The target is a bacterial DUF493 family protein.

Target sequence: MDAYVTFKNKLDEIHTWPSPYLFKFVIPSAKKGELLSLMPTGMVQERSSSNEKYVSISLTAQMDNSDEVVAVYKQVSKIEGIVTL

Starting binder sequence: SNPNEVDIPVEFRGRTYTVSVPRSVVGGDVERMRRLLQLFAKLLSPILSSEDKDELKDVDEDLDSKIRRELRKEGIEPNLFFLFFYHAVNTQ

Backbone model:
Amino acid sequence: MDAYVTFKNKLDEIHTWPSPYLFKFVIPSAKKGELLSLMPTGMVQERSSSNEKYVSISLTAQMDNSDEVVAVYKQVSKIEGIVTL
Amino acid sequence: SNPNEVDIPVEFRGRTYTVSVPRSVVGGDVERMRRLLQLFAKLLSPILSSEDKDELKDVDEDLDSKIRRELRKEGIEPNLFFLFFYHAVNTQ
Repeated sequence: MDAYVTFKNKLDEIHTWPSPYLFKFVIPSAKKGELLSLMPTGMVQERSSSNEKYVSISLTAQMDNSDEVVAVYKQVSKIEGIVTL
Repeated sequence: SNPNEVDIPVEFRGRTYTVSVPRSVVGGDVERMRRLLQLFAKLLSPILSSEDKDELKDVDEDLDSKIRRELRKEGIEPNLFFLFFYHAVNTQ
């Protein structure tokens, strides 16, 4: 079974869609624009690290199904240095 | 439990989480995958502890690079692998 399909199934076990979903990442500050360009519309909160090299992004978005959530993770996984929380 | 998955215990922030990872992702060396997950938990612990407080700590770039390099040597996409850890932590 495809690993993303397995992850999708795990999401479906605990969510009833449509549902708000919280995305949390820590990324290099220079990659913030790229990250946000790949994200759905939502409520964004950010915090910079002490030396400002990193930013924590918390984005809550209304997601229609788990396929949309997985699609976001696939897209943002291409960003070098991204840490999913 | 799901026979297509491996349950890997990982210590994180004073608790033990069971990370269920597909066998296709783990490969043949489960203990090595456990050690890499344990290193990932070590990477995240200061970040998540400080995120809940007033100051976000910086990422240990050398540790992050080491973990990602070891996963890629096994043909494992690191960000996909980490999603299973994230799911376990957020649901247990």

All structures and changes in binding described here were computational predictions, and none was checked by experiment.

## Variant 1

E5W + L83I was predicted to weaken binding severely relative to the starting design, which remained the running best. Binder Glu5, on the first strand, had formed a salt bridge with target Lys10, while Leu83, on the third helix, had rested against target Phe7, Tyr73 and Thr84. The variant could not be placed reliably on the target, so either the lost charge or the differently branched isoleucine may have been responsible.

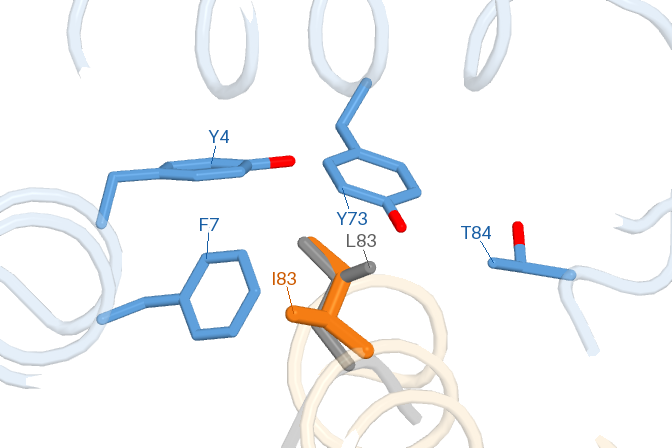
L83I is shown with the old side chain in gray, the new one in orange, and target Tyr4, Phe7, Tyr73 and Thr84 in blue. Each close-up shows one of several predicted models, with close polar atoms joined by dashes; the description keeps to bonds found in a majority of the models.

## Variant 2

L56E + E61F + F84Y was predicted to be damaging and was not kept. The binder shifted on the target. Its loop residue Leu56 had touched target Ser48, Ser49 and Ser56 and shared a backbone hydrogen bond with Ser50, but glutamate reached only Ser49. On the second helix, Phe61 met target Val26 and Tyr54 without Glu61's hydrogen bond to the tyrosine. On the third, Tyr84 merely grazed target Phe7, whereas phenylalanine had lain against Ala3, Thr6, Phe7 and Lys10.

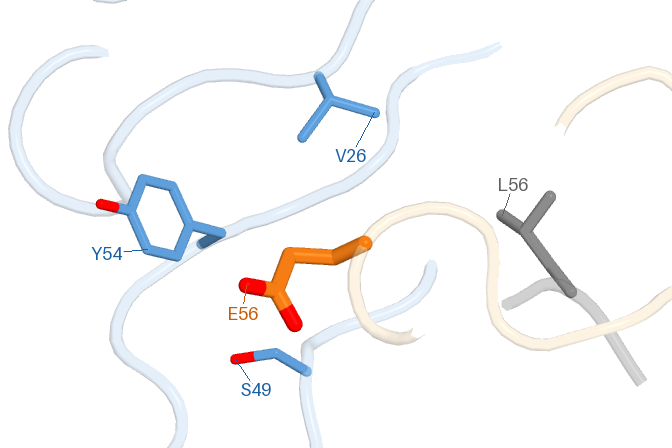
L56E is shown near target Val26, Ser49 and Tyr54, with the old binder superimposed on the new pose.

## Variant 3

K53E + L56W + E61I was predicted to weaken binding and was set aside. Binder residue 53 kept its backbone hydrogen bond to target Arg47, and Trp56 spread over a wider patch that included target Val26, Arg47 and Tyr54. However, Ile61 could not hydrogen-bond to target Tyr54, and binder His87 lost contact with target Phe7. These losses may have outweighed the broader packing.

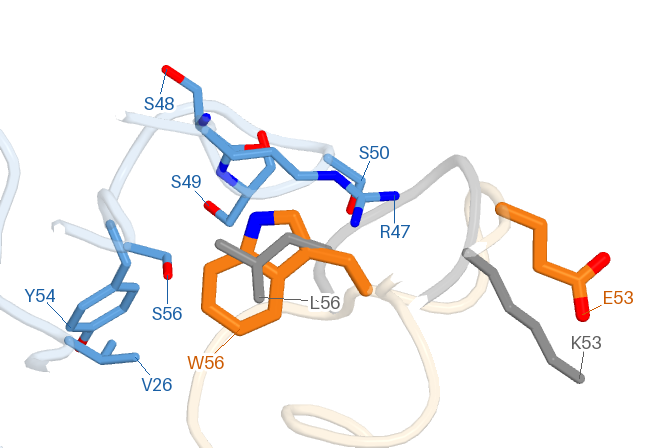
L56W and K53E are shown with target Val26, Arg47, Ser48, Ser49, Ser50, Tyr54 and Ser56.

## Variant 4

The combination E5N + E61L + L80V was predicted to be highly damaging and was discarded. It removed the carboxylates that had engaged target Lys10 and Tyr54 and shortened a third-helix leucine that had touched target Ala3 and Tyr4. No dependable model of the complex emerged. Variant 1 had also lacked Glu5, suggesting that its salt bridge mattered, although neither variant isolated it.

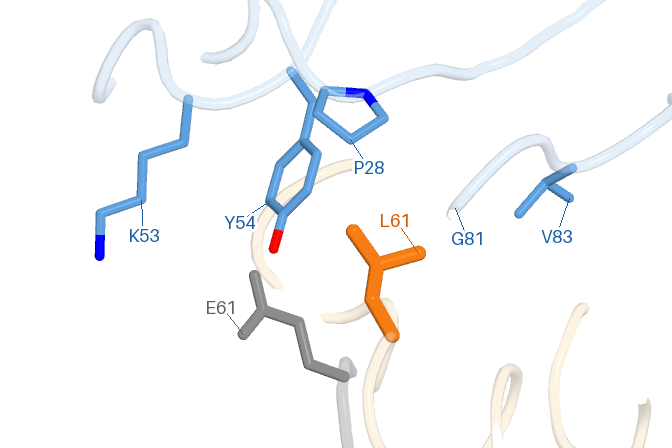
E61L is shown among target Pro28, Lys53, Tyr54, Gly81 and Val83.

## Variant 5

D54E + L56E + D58E, all in one binder loop, was predicted to weaken binding greatly and was not retained. Originally, the backbone of Asp54 had bonded to target Arg47, Leu56 had covered a serine-rich patch, and Asp58 had hydrogen-bonded to target Ser49 and Asn51. The new arrangement was too uncertain to interpret. One plausible cost was pushing a charged group, which prefers water, into the space that leucine had filled.

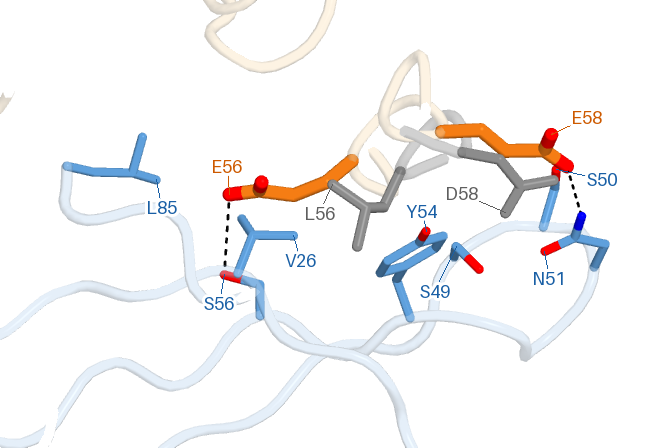
L56E and D58E are shown with target Val26, Ser49, Ser50, Asn51, Tyr54, Ser56 and Leu85.

## Variant 6

D52E + D54G + F82A was predicted to strengthen binding greatly and became the running best. On the binder's third helix, Phe82 had made no consistent target contact, whereas Ala82 settled against target Thr84. Binder Arg68 also gained a hydrogen bond to the backbone of target Gly81. Gly54 preserved the backbone bond to target Arg47, although binder Ser50 and Glu51 lost theirs, and Glu52 had no lasting partner on the target. Removing the bulky ring may have let the helix sit better, but the mutations were not tested separately.

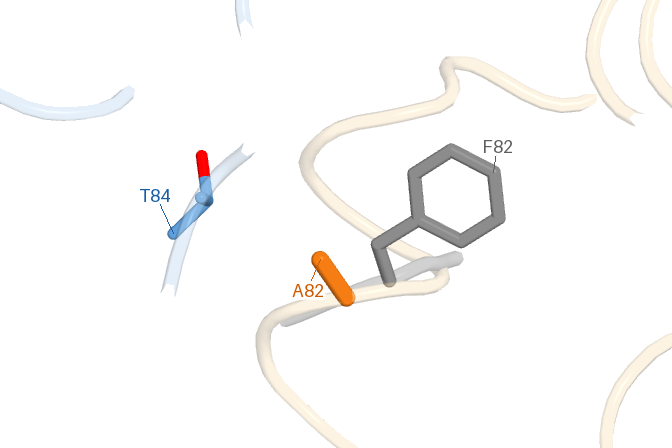
F82A is shown beside target Thr84.

## Variant 7

L44V + E51L, on the binder's first helix, was predicted to be advantageous and was carried forward. Residue 44 only brushed target Val83 and Leu85 in either form. Glu51 had formed salt bridges with target Lys24 and Arg47 and a hydrogen bond with Ser56; leucine simply leaned on that serine. Elsewhere, binder Glu77 gained packing against target Tyr4. The salt bridges may not have repaid the cost of stripping water from the glutamate.

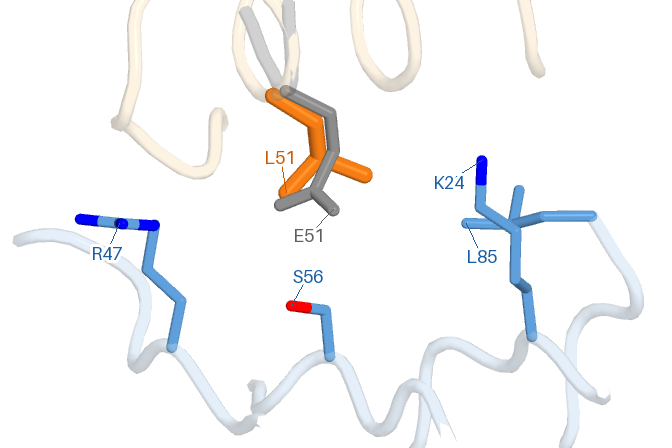
E51L is shown with target Lys24, Arg47, Ser56 and Leu85.

## Variant 8

L48E + L56K + L83M was predicted to be tolerated, and the running best stood. Binder residue 48 traded hydrophobic contact with target Leu85 for a salt bridge with Lys24. Lys56 covered less of the target than leucine had, while Met83 reached target Tyr4 as well as Phe7 and Tyr73. Gains and losses may have cancelled, with lysine's long hydrocarbon stem partly standing in for leucine.

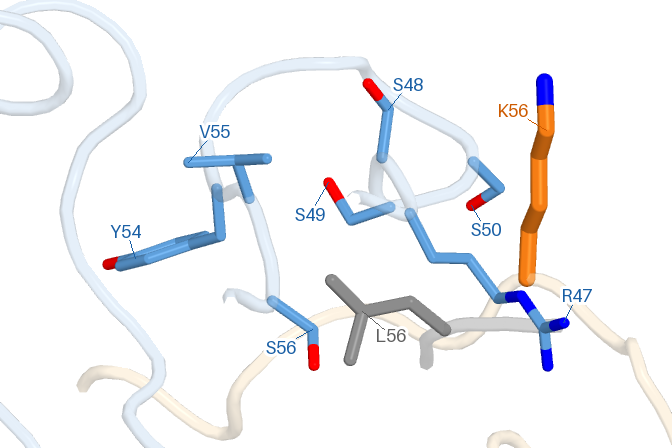
L56K is shown with target Arg47 through Ser50 and Tyr54 through Ser56.

## Variant 9

With E55Q + N79D, predicted binding hardly changed, and neither mutation was kept. Binder residue 55 remained at the fringe of target Arg47. On the third helix, Asp79 still touched target Ser77 but lacked asparagine's hydrogen bonds to target Thr84 and the Tyr73 backbone, consistent with the loss of the amide donor. Those bonds appeared to be dispensable.

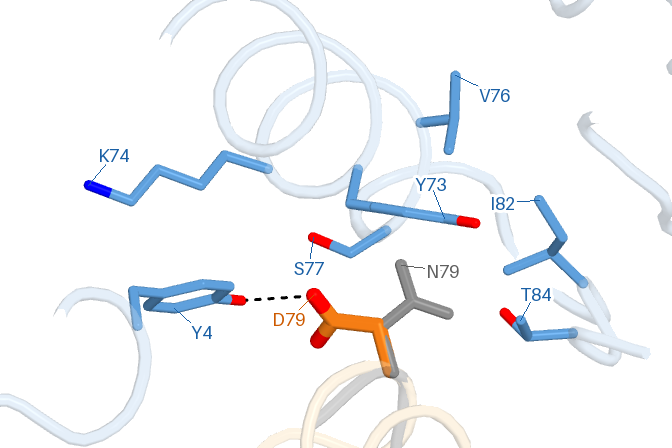
N79D is shown among target Tyr4, Tyr73, Lys74, Val76, Ser77, Ile82 and Thr84.

## Variant 10

L48V + L51M + D58P was predicted to be neutral and did not displace the running best. The shorter Val48 largely withdrew from target Leu85, but the flexible Met51 reached it instead. Pro58 gave up aspartate's hydrogen bonds to target Ser49 and Asn51 while resting against both residues and target Tyr54. In each region, new packing may have compensated for what was lost.

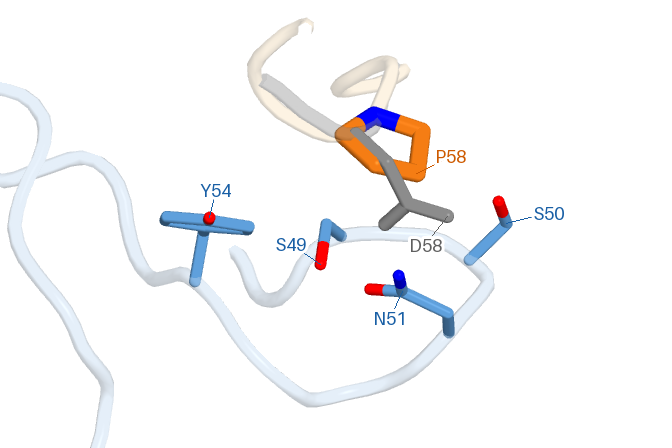
D58P is shown with target Ser49, Ser50, Asn51 and Tyr54.

## Variant 11

The pair D58S + N79H was predicted to be tolerated but was not adopted. Binder Ser58 hydrogen-bonded to target Asn51 and no longer to Ser49. His79 kept the bond to target Thr84, and its ring contacted target Phe25, Tyr73, Val76, Ser77 and Ile82. The contacts did not explain why this larger footprint brought no benefit.

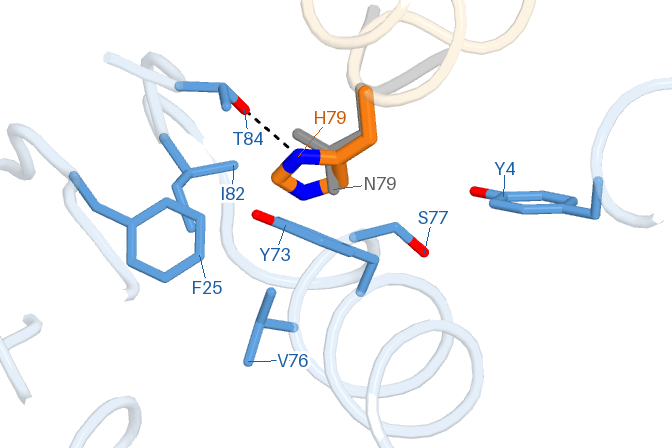
N79H is shown among target Tyr4, Phe25, Tyr73, Val76, Ser77, Ile82 and Thr84.

## Variant 12

G54E + T91I left predicted binding about the same, so the running best was unchanged. Binder residue 54 still bonded to target Arg47 through the backbone, and residue 91 touched target Ile14 as either threonine or isoleucine. A backbone bond can survive many side-chain changes, and the result suggested that glycine itself had not been essential to the gain in variant 6.

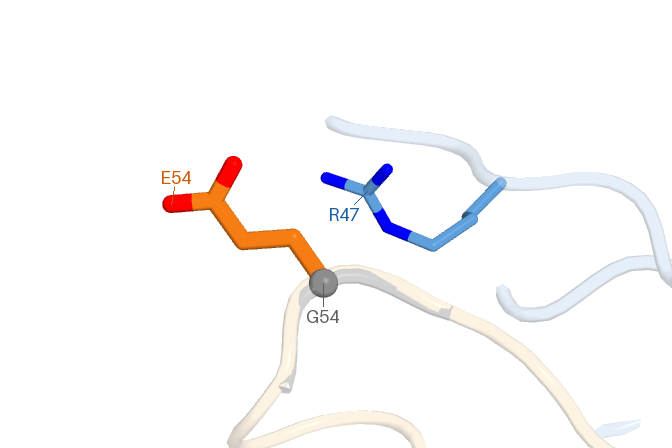
G54E is shown beside target Arg47.

## Variant 13

L56E + E61Y + R68I was predicted to be severely damaging and was rejected. Binder Leu56 had lain across target Arg47 to Ser49 and Tyr54 to Ser56, but glutamate held none of this surface, and nearby binder Asp58 lost its hydrogen bonds. Tyr61 still touched target Tyr54 but forfeited the hydrogen bond to it and a salt bridge with target Lys53. Ile68 could not replace arginine as a donor to the backbone of target Gly81 and Ile82. Disrupting the loop and second helix together probably accounted for the size of the effect.

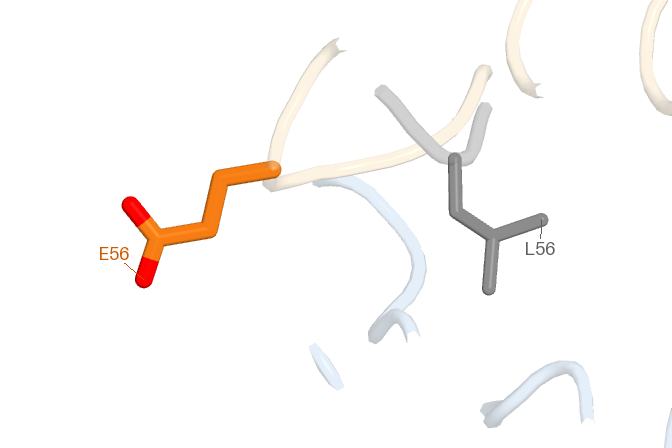
L56E is shown with the old binder superimposed on the new pose and no target residue near enough to be drawn.

## Variant 14

V25W + Y86M was predicted to strengthen binding, giving a new running best. In a binder loop, Val25 had scarcely reached target Ala3, whereas the larger tryptophan rested against it. On the third helix, Met86 maintained tyrosine's contact with target Leu85. Binder Glu5, Leu56 and Leu83 gained contacts with target Thr6, Val26 and Thr84, respectively, while binder Pro22, Ile47 and Leu51 lost some packing. Either tryptophan's reach or an adjustment around the flexible methionine could have helped.

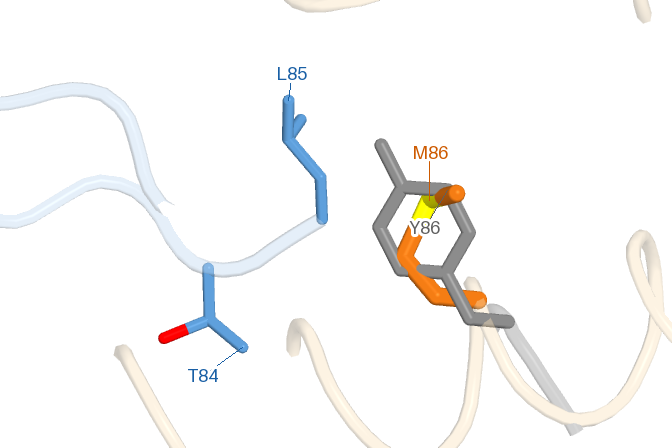
Y86M is shown with target Thr84 and Leu85.

## Variant 15

D58E + L83A was predicted to be tolerated and was not carried forward. Binder Glu58 preserved the hydrogen bonds to target Ser49 and Asn51, and Ala83 still touched target Phe7 and Tyr73, though not Thr84. Glutamate had now been accepted at binder positions 54 and 58, pointing to L56E as the likeliest problem in variant 5. Similarly, tolerance of methionine and alanine at 83 cast suspicion on E5W in variant 1, although the backgrounds differed.

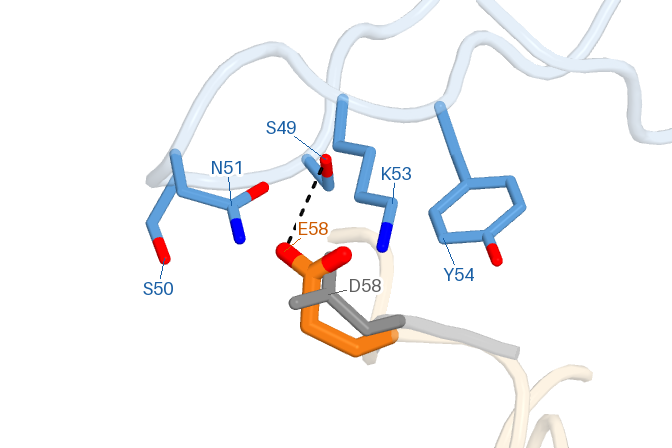
D58E is shown with target Ser49, Ser50, Asn51, Lys53 and Tyr54.

## Variant 16

V44F + R68M was predicted to weaken binding and was dropped. Binder Phe44 extended valine's contact with target Leu85 to Val83 and Thr84. Met68, however, made no persistent contact, whereas arginine had touched target Gly81 and hydrogen-bonded to the Ile82 backbone. As in variant 13, losing this donor was a likely cost, though an effect of the bulkier residue 44 could not be excluded.

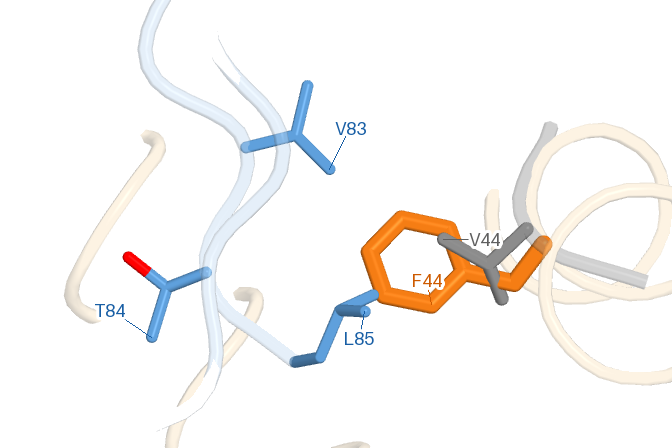
V44F is shown with target Val83, Thr84 and Leu85.

## The resulting design

The best design overall was variant 14, which carried V25W + L44V + E51L + D52E + D54G + F82A + Y86M and was predicted to bind far more strongly than the starting design.

Final binder sequence: SNPNEVDIPVEFRGRTYTVSVPRSWVGGDVERMRRLLQLFAKLVSPILSSLEKGELKDVDEDLDSKIRRELRKEGIEPNLFALFFMHAVNTQ

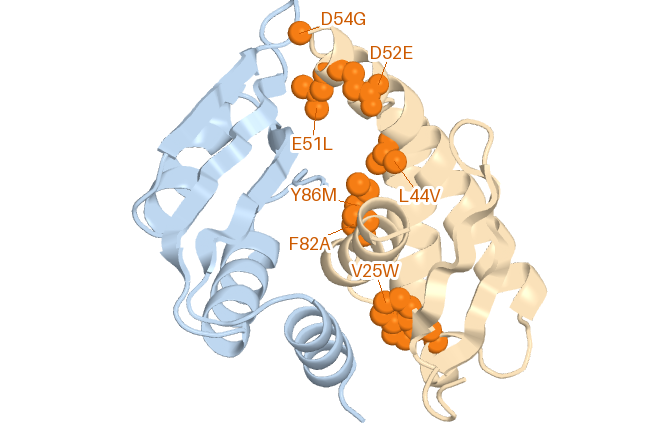
The whole final complex is shown with the target in pale blue, the binder in pale orange, and side chains that differ from the start as orange spheres.

For this target, the predictions favored hydrophobic packing supported by well-placed polar groups. The binder's third helix laid Leu80, Leu83, Phe84 and His87 along the target helix containing Phe7, while Ala82 and Met86 met target Thr84 and Leu85. Binder Leu56 covered a second patch around target Ser48 and Tyr54. A small residue at binder position 82, valine at 44, nonpolar side chains at 51 and 86, and tryptophan at 25 all accompanied predicted gains, though none was tested alone.

The polar binder residues that appeared most worth keeping were Glu5, paired with target Lys10; Glu61, engaging target Lys53 and Tyr54; and Arg68, reaching the backbone of target Ile82. Binder positions 48, 54, 58, 79 and 83 were more accommodating. The predictions argued against glutamate at 56 and against uncharged replacements at 5, 61 or 68: every variant containing such a mutation fared worse, even when it added packing elsewhere.